Q: The target is a peptidyl-prolyl cis-trans isomerase from Pseudomonadota: MKPTPATPPTPSTPSTPSTSAAPERAPTVGRDSYLTLHYSLSDVDKTDYVSTFDLSPATLQMGSGQLAETLEACLIGMAAGERRVFELAAEDAFGPHNPRLIERIARSALPAEVELKVNSLIEFSSPDGAGDFAGFLRELTESSATFDFNHPLAGKPVRFEVHIIAIM

The starting nanobody, numbered sequentially along its chain, is: QLQLQESGPGLVKPSETLSLTCTVSGGSILFDGGLWSWIRQPPGKGLEWIGHILLDSLADYNPSLKNRVTISVDTSKNQFSLKLSSVTAADTAVYYCARIGFPGEGSSSRGQGTLVTVSS

Computed backbone of the complex, before any changes:
Amino acid sequence: MKPTPATPPTPSTPSTPSTSAAPERAPTVGRDSYLTLHYSLSDVDKTDYVSTFDLSPATLQMGSGQLAETLEACLIGMAAGERRVFELAAEDAFGPHNPRLIERIARSALPAEVELKVNSLIEFSSPDGAGDFAGFLRELTESSATFDFNHPLAGKPVRFEVHIIAIM
Amino acid sequence: QLQLQESGPGLVKPSETLSLTCTVSGGSILFDGGLWSWIRQPPGKGLEWIGHILLDSLADYNPSLKNRVTISVDTSKNQFSLKLSSVTAADTAVYYCARIGFPGEGSSSRGQGTLVTVSS
């Protein structure tokens, strides 16, 4: 014991907190967050396809379909003020280039009211009512048209830079 | 619900520049993987794709119009625009703005269209 006085106060061994961690003072991006951010999408040489960094911040409603799900997934858990770069393979960006989406269609199956020019984009309606989709006319013969239904950025890796400004 | 609305003059004189604006609501041009597009239909003729812009910088145009057309985005207003220079009577058409979707990118949507007449 102390030679004379009481033992110095025992330092408290911190107990492991049993509480589920509530968010601290800074919320993070969730699946329904409404946020303002800067972002850019660029190619591997850092040439921008789009950038807000020299402009006003953009607004985004998570889960709305405004941003592709794979890009939204990058944002989950980011805090306000956080800035990150995501280097995405094609399959995590606009998808792989799919040769099965290059299709030859009989001209008799195409709507008569649509003007067909090579290297033009032609819109098609889904027969099941799920929506429209489009293809680039690549080749045109007397009997057939060859379309490419790939997204223009399919098969391309993408650099995605994000700066979260506010989470509301 | 994504909505698109064309605006601009309905009458343009020959040799001048046709200028239209599409206002987008219920979605954001900057984040969207779809193609923000201009399409036209001259009277009694088929639909003709004019061009599109992907995000705010990846523009592509109908080769027959390429030397006369510019499509651009105003990110602060969530709008995209068409300028078609040196117009003639052949440019008289109903002009539509549209979002063109791909599988996995959401559906396509089109505005109601606006008639532009090129006439003295």
């Amino acid at each position: 014991m102390k030679p004379t006085p009481a033992t110095p106060p025992t330092p408290s061994t911190p107990s492991t907190p049993s509480t589920s961690a509530a968010p601290e003072r800074a919320p993070t991006v969730g699946r329904d967050s409404y946020l303002t951010l800067h972002y850019s999408l660029s190619d591997v040489d850092k040439t921008d396809y789009v950038s807000t960094f020299d402009l006003s911040p953009a607004t985004l409603q998570m889960g709305s379909g405004q941003l592709a799900e794979t890009l939204e997934a990058c944002l989950i858990g980011m805090a306000a003020g956080e800035r990150r770069v995501f280097e995405l393979a094609a399959e995590d960006a606009f998808g792989p280039h799919n040769p099965r989406l290059i299709e030859r269609i009989a001209r008799s199956a195409l709507p008569a009211e649509v003007e067909l020019k090579v290297n033009s984009l032609i819109e098609f309606s889904s027969p099941d009512g799920a929506g429209d989709f489009a293809g680039f006319l690549r080749e045109l013969t007397e009997s057939s048209a060859t379309f490419d239904f790939n997204h223009p950025l399919a098969g391309k890796p993408v650099r995605f830079e994000v700066h979260i400004i506010a989470i509301m | 619900q994504l909505q698109l609305q064309e605006s601009g003059p309905g009458l343009v004189k020959p040799s001048e520049t046709l200028s239209l604006t599409c206002t987008v609501s219920g979605g954001s041009i900057l984040f969207d993987g779809g193609l923000w597009s201009w399409i036209r239909q001259p009277p009694g003729k088929g639909l003709e794709w004019i061009g599109h812009i992907l995000l705010d910088s990846l523009a592509d145009y109908n080769p027959s119009l390429k030397n006369r057309v510019t499509i651009s985005v105003d990110t602060s207003k969530n709008q995209f625009s068409l300028k078609l220079s040196s117009v003639t009577a052949a440019d008289t058409a109903v002009y539509y703005c549209a979002r063109i979707g791909f599988p996995g990118e959401g559906s396509s949507s089109r505005g109601q269209g606006t008639l532009v007449t090129v006439s003295s």

A: Every structure and every effect on binding described here is computed rather than measured.

Q: The first replacement is I100N, in CDR3, where Ile100 rests against the target's Leu121, Glu123 and Ala134. Is the variant predicted to be a weaker or stronger partner?

A: Much weaker, it appears, and it cannot be placed reliably on the target. Asparagine is probably too polar for this largely hydrophobic patch. The starting design remains the running best.

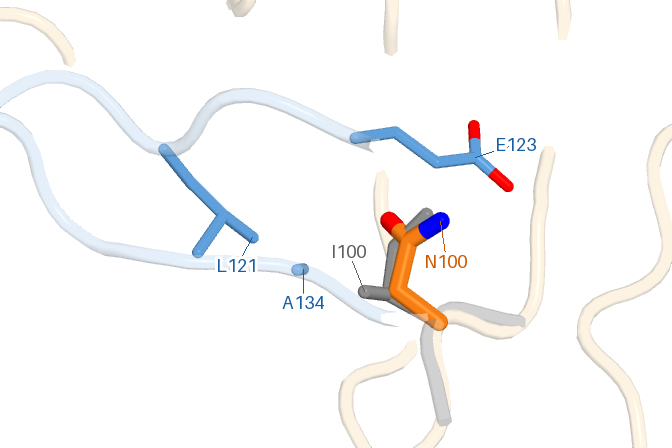
I100N is laid onto the earlier pose, with the old side chain gray, the new one orange, and target residues Leu121, Glu123 and Ala134 blue. Throughout, dashed lines are the polar contacts of just the one model drawn; some don't hold up in repeat predictions, and the text doesn't count them.

Q: In CDR2, Ser57 hydrogen-bonds to the backbone of target Tyr49. Does S57K strengthen or weaken the modelled complex?

A: Strengthens it, so S57K is carried forward. Lys57 makes a backbone-to-backbone hydrogen bond with Tyr49 and lies along the target's Asp48, Tyr49 and Val50. The longer side chain likely covers more surface, and its positive charge may suit Asp48.

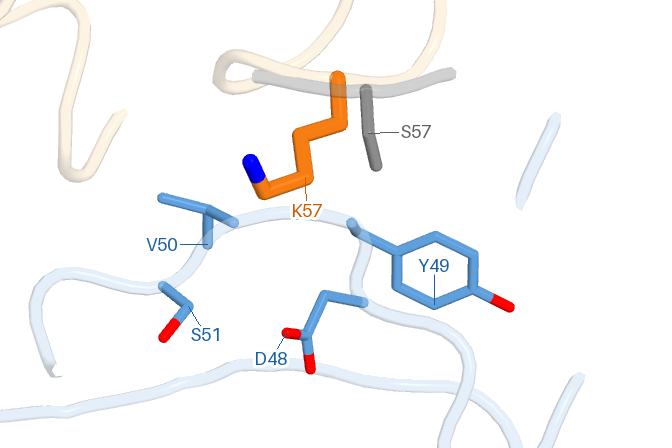
S57K is shown beside target Asp48, Tyr49, Val50 and Ser51.

Q: The next round combines S28G and F31Q in CDR1 with L54E in CDR2. Ser28 grazes target Gln66, Phe31 nestles among target Tyr39, Leu60, Gln66 and Leu67, and Leu54 meets target His151, Pro152 and Leu153. Is predicted binding up, down or flat?

A: Far down, with no dependable pose. Making two hydrophobic contact residues polar or charged is a plausible cause, but the three replacements cannot be judged separately.

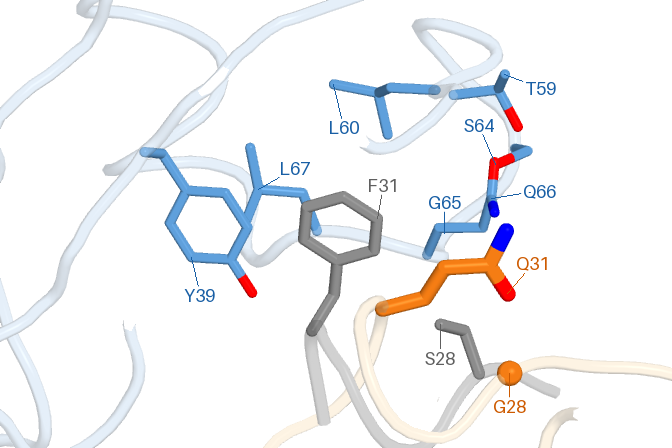
F31Q and S28G are laid onto the earlier pose near target Tyr39, Leu60, Gln66 and Leu67.

Q: Gly34, in CDR1, has no consistent contact with the target. Is G34S expected to make a better binder?

A: Yes, and it joins S57K in the running best. Ser34 has no consistent contact either, but CDR3 gains some: Gly101 forms a backbone hydrogen bond with target Ala134, Pro103 meets target Leu101, and Ser107 meets target Gly131. Binder Leu58 leaves target Leu153. Serine is less flexible than glycine and may help indirectly by settling the loops.

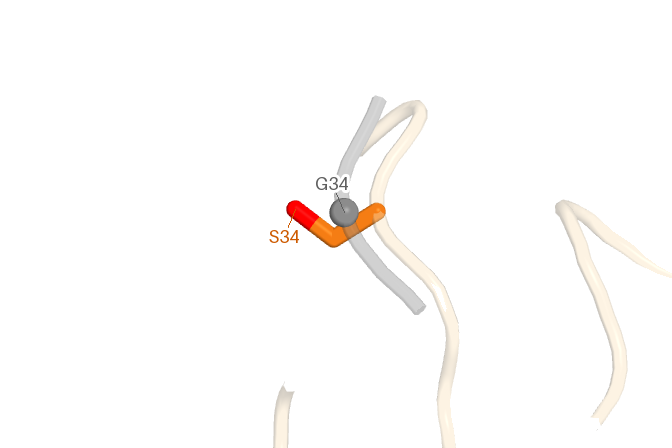
G34S is shown with no target residue near enough to draw.

Q: Gly106, in CDR3, just brushes target Phe133. Is the G106P variant a weaker or stronger partner in the prediction?

A: Weaker, it appears. Pro106 only skims target Ala130. Binder Leu58 regains target Leu153, but in CDR3, Pro103 leaves target Leu101 and Ser107 loses its hydrogen bond to the backbone of target Asp132. In this design, proline may bend the loop unfavorably.

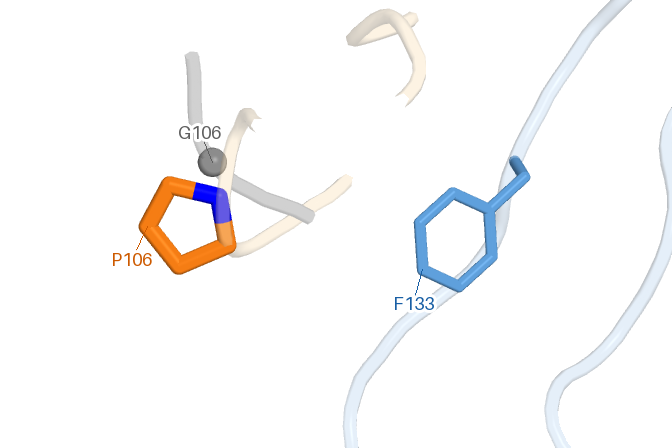
G106P is shown beside target Phe133.

Q: Gly33, in CDR1, hydrogen-bonds through its backbone to target His151. Does G33F strengthen or weaken the computed complex?

A: Weakens it, although Phe33 keeps that bond and reaches the target's hydrophobic Leu41, Leu67, Leu71 and Phe94. Binder Lys57 loses target Val50, and the same Pro103 and Ser107 contacts disappear as in the previous round. Fitting the ring among its present neighbors may cost more than it gains.

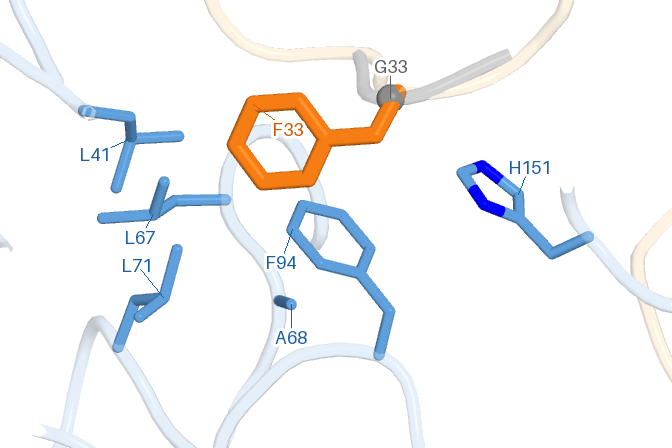
G33F is shown with target Leu41, Leu67, Leu71, Phe94 and His151.

Q: Now L30N, D56S and K57G come together. In CDR1, Leu30 touches target Tyr39 and Thr52, with a backbone hydrogen bond to Tyr39. In CDR2, Asp56 touches target Val50, and Lys57 runs along target Asp48 to Ser51. Up, down or flat for predicted binding?

A: Sharply down, and no reliable pose emerges. Removing packing surface from two loops at once may explain it, though this round singles out no replacement.

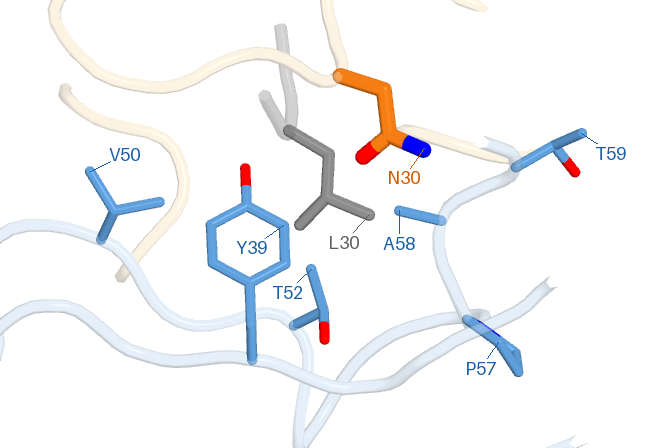
L30N is shown near target Tyr39, Val50 and Thr52.

Q: Ser107, in CDR3, sits against target Gly131 and hydrogen-bonds to the backbone of target Asp132. Does S107R make a better binder, as modelled?

A: No, a worse one. Arg107 merely grazes target Ala130. The binder's Gly101 and Ser108 lose their backbone bonds to the target, and Pro103 leaves target Leu101. Arginine seems too bulky for such a close approach.

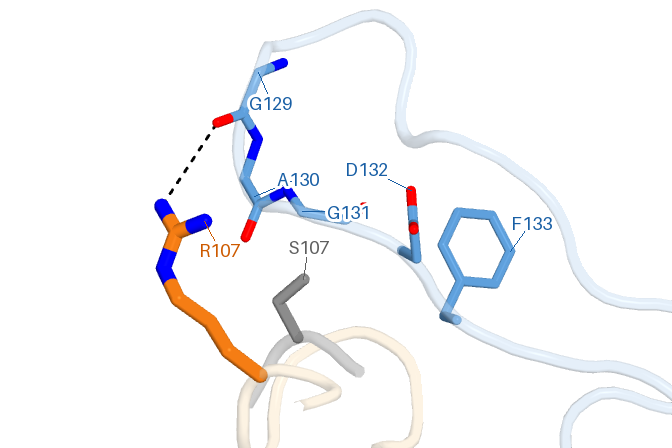
S107R is shown along target residues Gly129 to Phe133.

Q: Leu55, in CDR2, leans on target Tyr49 and Val50. Is the L55P variant predicted to be a weaker or stronger partner?

A: Far weaker, it appears. Pro55 hardly reaches either residue, and binder Asp56 trades its contact with target Val50 for a hydrogen bond to the backbone of target Ser51. Proline restricts the backbone and lacks an amide hydrogen, so distortion of the loop may matter more than the lost packing.

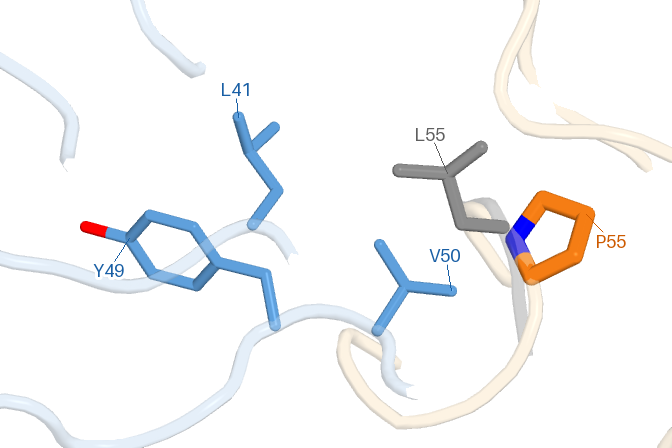
L55P is shown with target Leu41, Tyr49 and Val50.

Q: What about L30N alone, at the binder leucine that contacts target Tyr39 and Thr52? Does it strengthen or weaken the modelled complex?

A: Weakens it, though less than it does alongside D56S and K57G. Asn30 loses those contacts, including the backbone bond, and only brushes target Gln66. Binder Phe31 loses Gln66, and binder Lys57 loses target Val50. A hydrophobic side chain here probably helps seat CDR1.

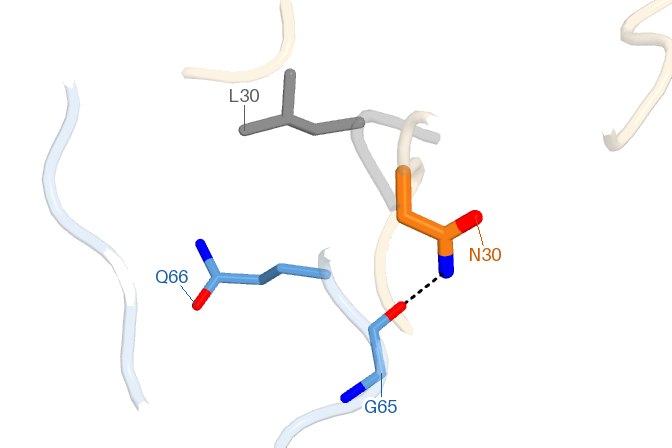
L30N is shown near target Gly65 and Gln66, with the old binder laid onto the new pose.

Q: Phe102, in CDR3, lies against target Asn150, His151 and Pro152. Up, down or flat: computed binding after F102M?

A: Down. Met102 contacts target Phe149, Asn150 and His151 but misses Pro152, and binder Gly101 loses its bond to target Ala134, among other shifts. A flat aromatic ring likely fits against the proline better than a flexible chain does.

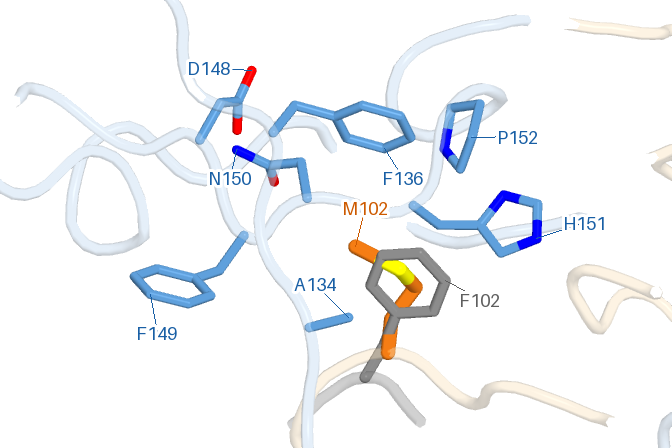
F102M is shown with target Phe149, Asn150, His151 and Pro152.

Q: Ser108, also in CDR3, hydrogen-bonds to target Glu123 and to the backbone of target Asp132. Is S108Y expected to make a better binder?

A: No, a worse one. Tyr108 still bonds to Glu123 and touches Asp132, but neither it nor binder Ser107 bonds to the Asp132 backbone any longer. The large ring may hold the loop away from this stretch of the target.

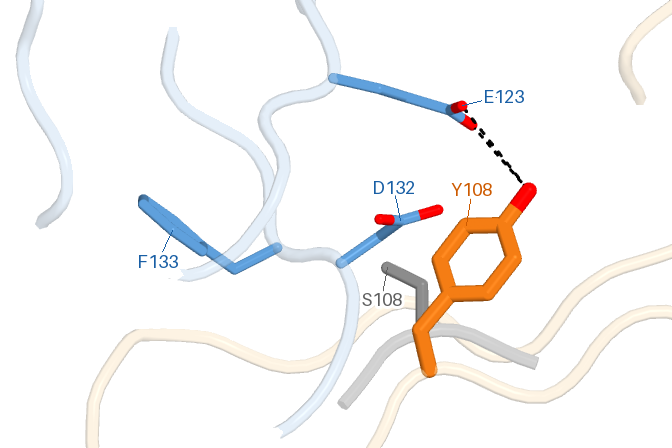
S108Y is shown with target Glu123, Asp132 and Phe133.

Q: Binder Phe31 sits among target Tyr39, Ala58, Thr59, Leu60 and Gln66. Is the F31R variant a weaker or stronger partner in the prediction?

A: Much weaker, it appears. Arg31 only skims target Gly65 and Gln66, and binder Leu30 loses target Tyr39 and Thr52. New contacts, such as binder Asp32 with target Ala68, do not compensate. This largely nonpolar site probably cannot accommodate a charge, so CDR1 shifts.

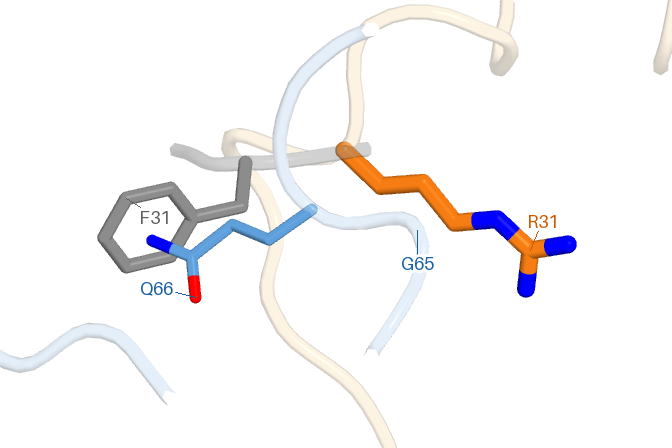
F31R is shown near target Gly65 and Gln66, with the old binder laid onto the new pose.

Q: Another round combines L30I, K57S and G101A. On the binder, Leu30 contacts target Tyr39 and Thr52, Lys57 follows target Asp48 to Ser51, and Gly101 shares a backbone bond with target Ala134. Does the set strengthen or weaken the predicted complex?

A: Weakens it. Ile30 keeps Tyr39 and swaps Thr52 for target Val50. Ser57 makes hydrogen bonds but lacks the lysine's packing. Ala101 loses the Ala134 bond, and binder Ile100 leaves target Leu121. The added methyl at 101 may crowd CDR3, but any of the three could contribute.

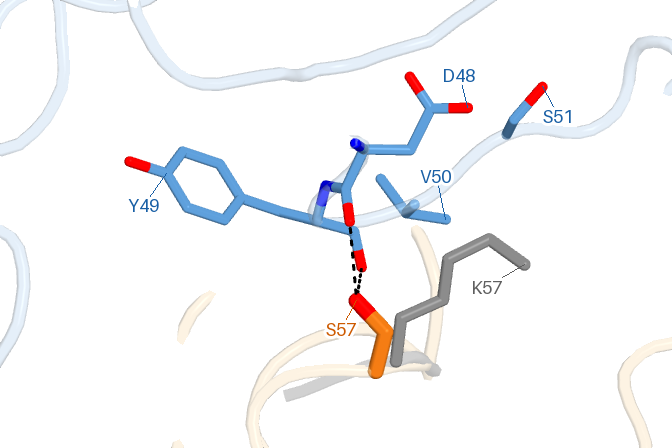
K57S is shown beside target Asp48, Tyr49, Val50 and Ser51.

Q: Binder Asp56 rests on target Val50. Is modelled binding up, down or flat after D56E?

A: Down. Glu56 keeps Val50 and adds a backbone bond with target Tyr49, while binder Arg110 gains a salt bridge to target Asp132. However, binder Ser107 loses target Gly131 and Asp132, and binder Leu30 moves from target Thr52 to Val50. These mixed changes do not clearly explain the result.

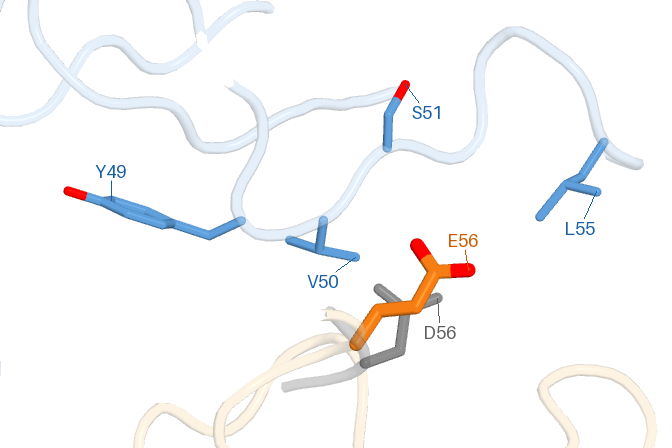
D56E is shown with target Tyr49, Val50, Ser51 and Leu55.

Q: Next come G33F, L55G and G106P together. On the binder, Gly33 bonds to target His151, Leu55 leans on target Tyr49 and Val50, and Gly106 brushes target Phe133. Is this predicted to be a better binder?

A: Yes, and it becomes the running best. Phe33 keeps the His151 bond and contacts target Leu41, Leu67, Leu71 and Phe94, now with Tyr39 and Val50 as well. Gly55 scarcely reaches the target and Pro106 has no consistent contact, while binder Asp56 gains hydrogen bonds to the backbones of target Tyr49 and Ser51.

G33F and G106P each fare worse alone, so context matters. Binder Leu55 touches target Leu41 and Val50 in the starting design, so removing it may make room for Phe33. That is an inference, since no round isolates L55G.

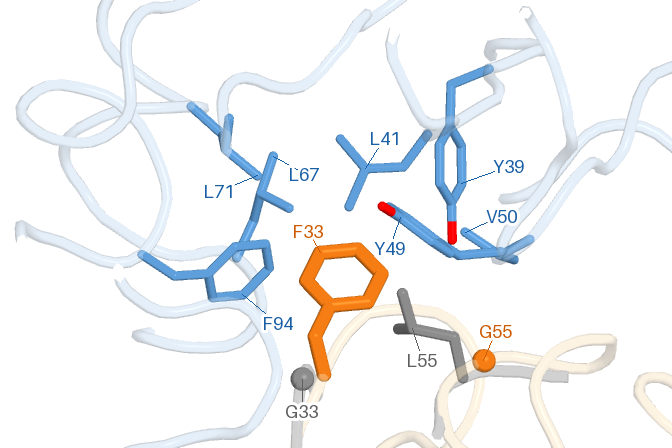
G33F and L55G are shown with target Tyr39, Leu41, Tyr49, Val50, Leu67, Leu71 and Phe94.

Q: Which design is best overall?

A: The one carrying G33F, G34S, L55G, S57K and G106P, which has a confidently modelled interface and is predicted to bind far better than the start: QLQLQESGPGLVKPSETLSLTCTVSGGSILFDFSLWSWIRQPPGKGLEWIGHILGDKLADYNPSLKNRVTISVDTSKNQFSLKLSSVTAADTAVYYCARIGFPGEPSSSRGQGTLVTVSS

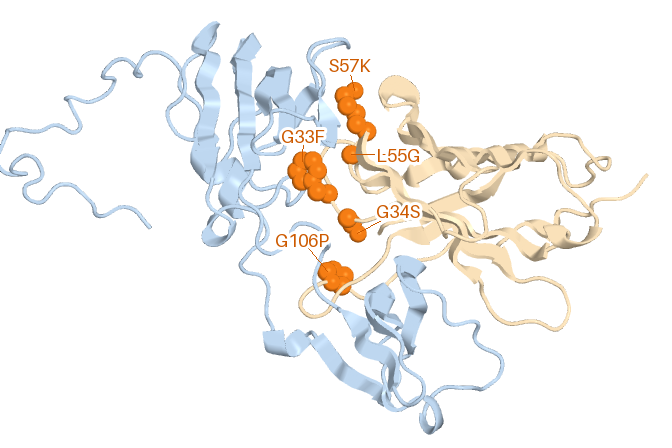
The whole final complex shows the target in pale blue and the binder in pale orange, with side chains that differ from the start as orange spheres.

Q: What does this target want from a binder?

A: The predictions favor hydrophobic side chains at binder positions 30 and 100, and aromatic rings at 31, by target Tyr39 and Leu60, and at 102, by target His151 and Pro152. They also favor lysine at binder position 57, along target Asp48 and Tyr49, and serine at 34, apparently for loop shape. Binder Phe33 reaches the hydrophobic patch around target Leu41 and Phe94, but is favored only in company with Gly55 and Pro106. In CDR3, small residues at 101, 107 and 108 seem to let the loop lie close to the target's backbone from Gly131 to Ala134.

They disfavor polar or charged replacements at binder positions 30, 31 and 100, proline at 55, glutamate at 56, methionine at 102, and bulky side chains at 107 or 108.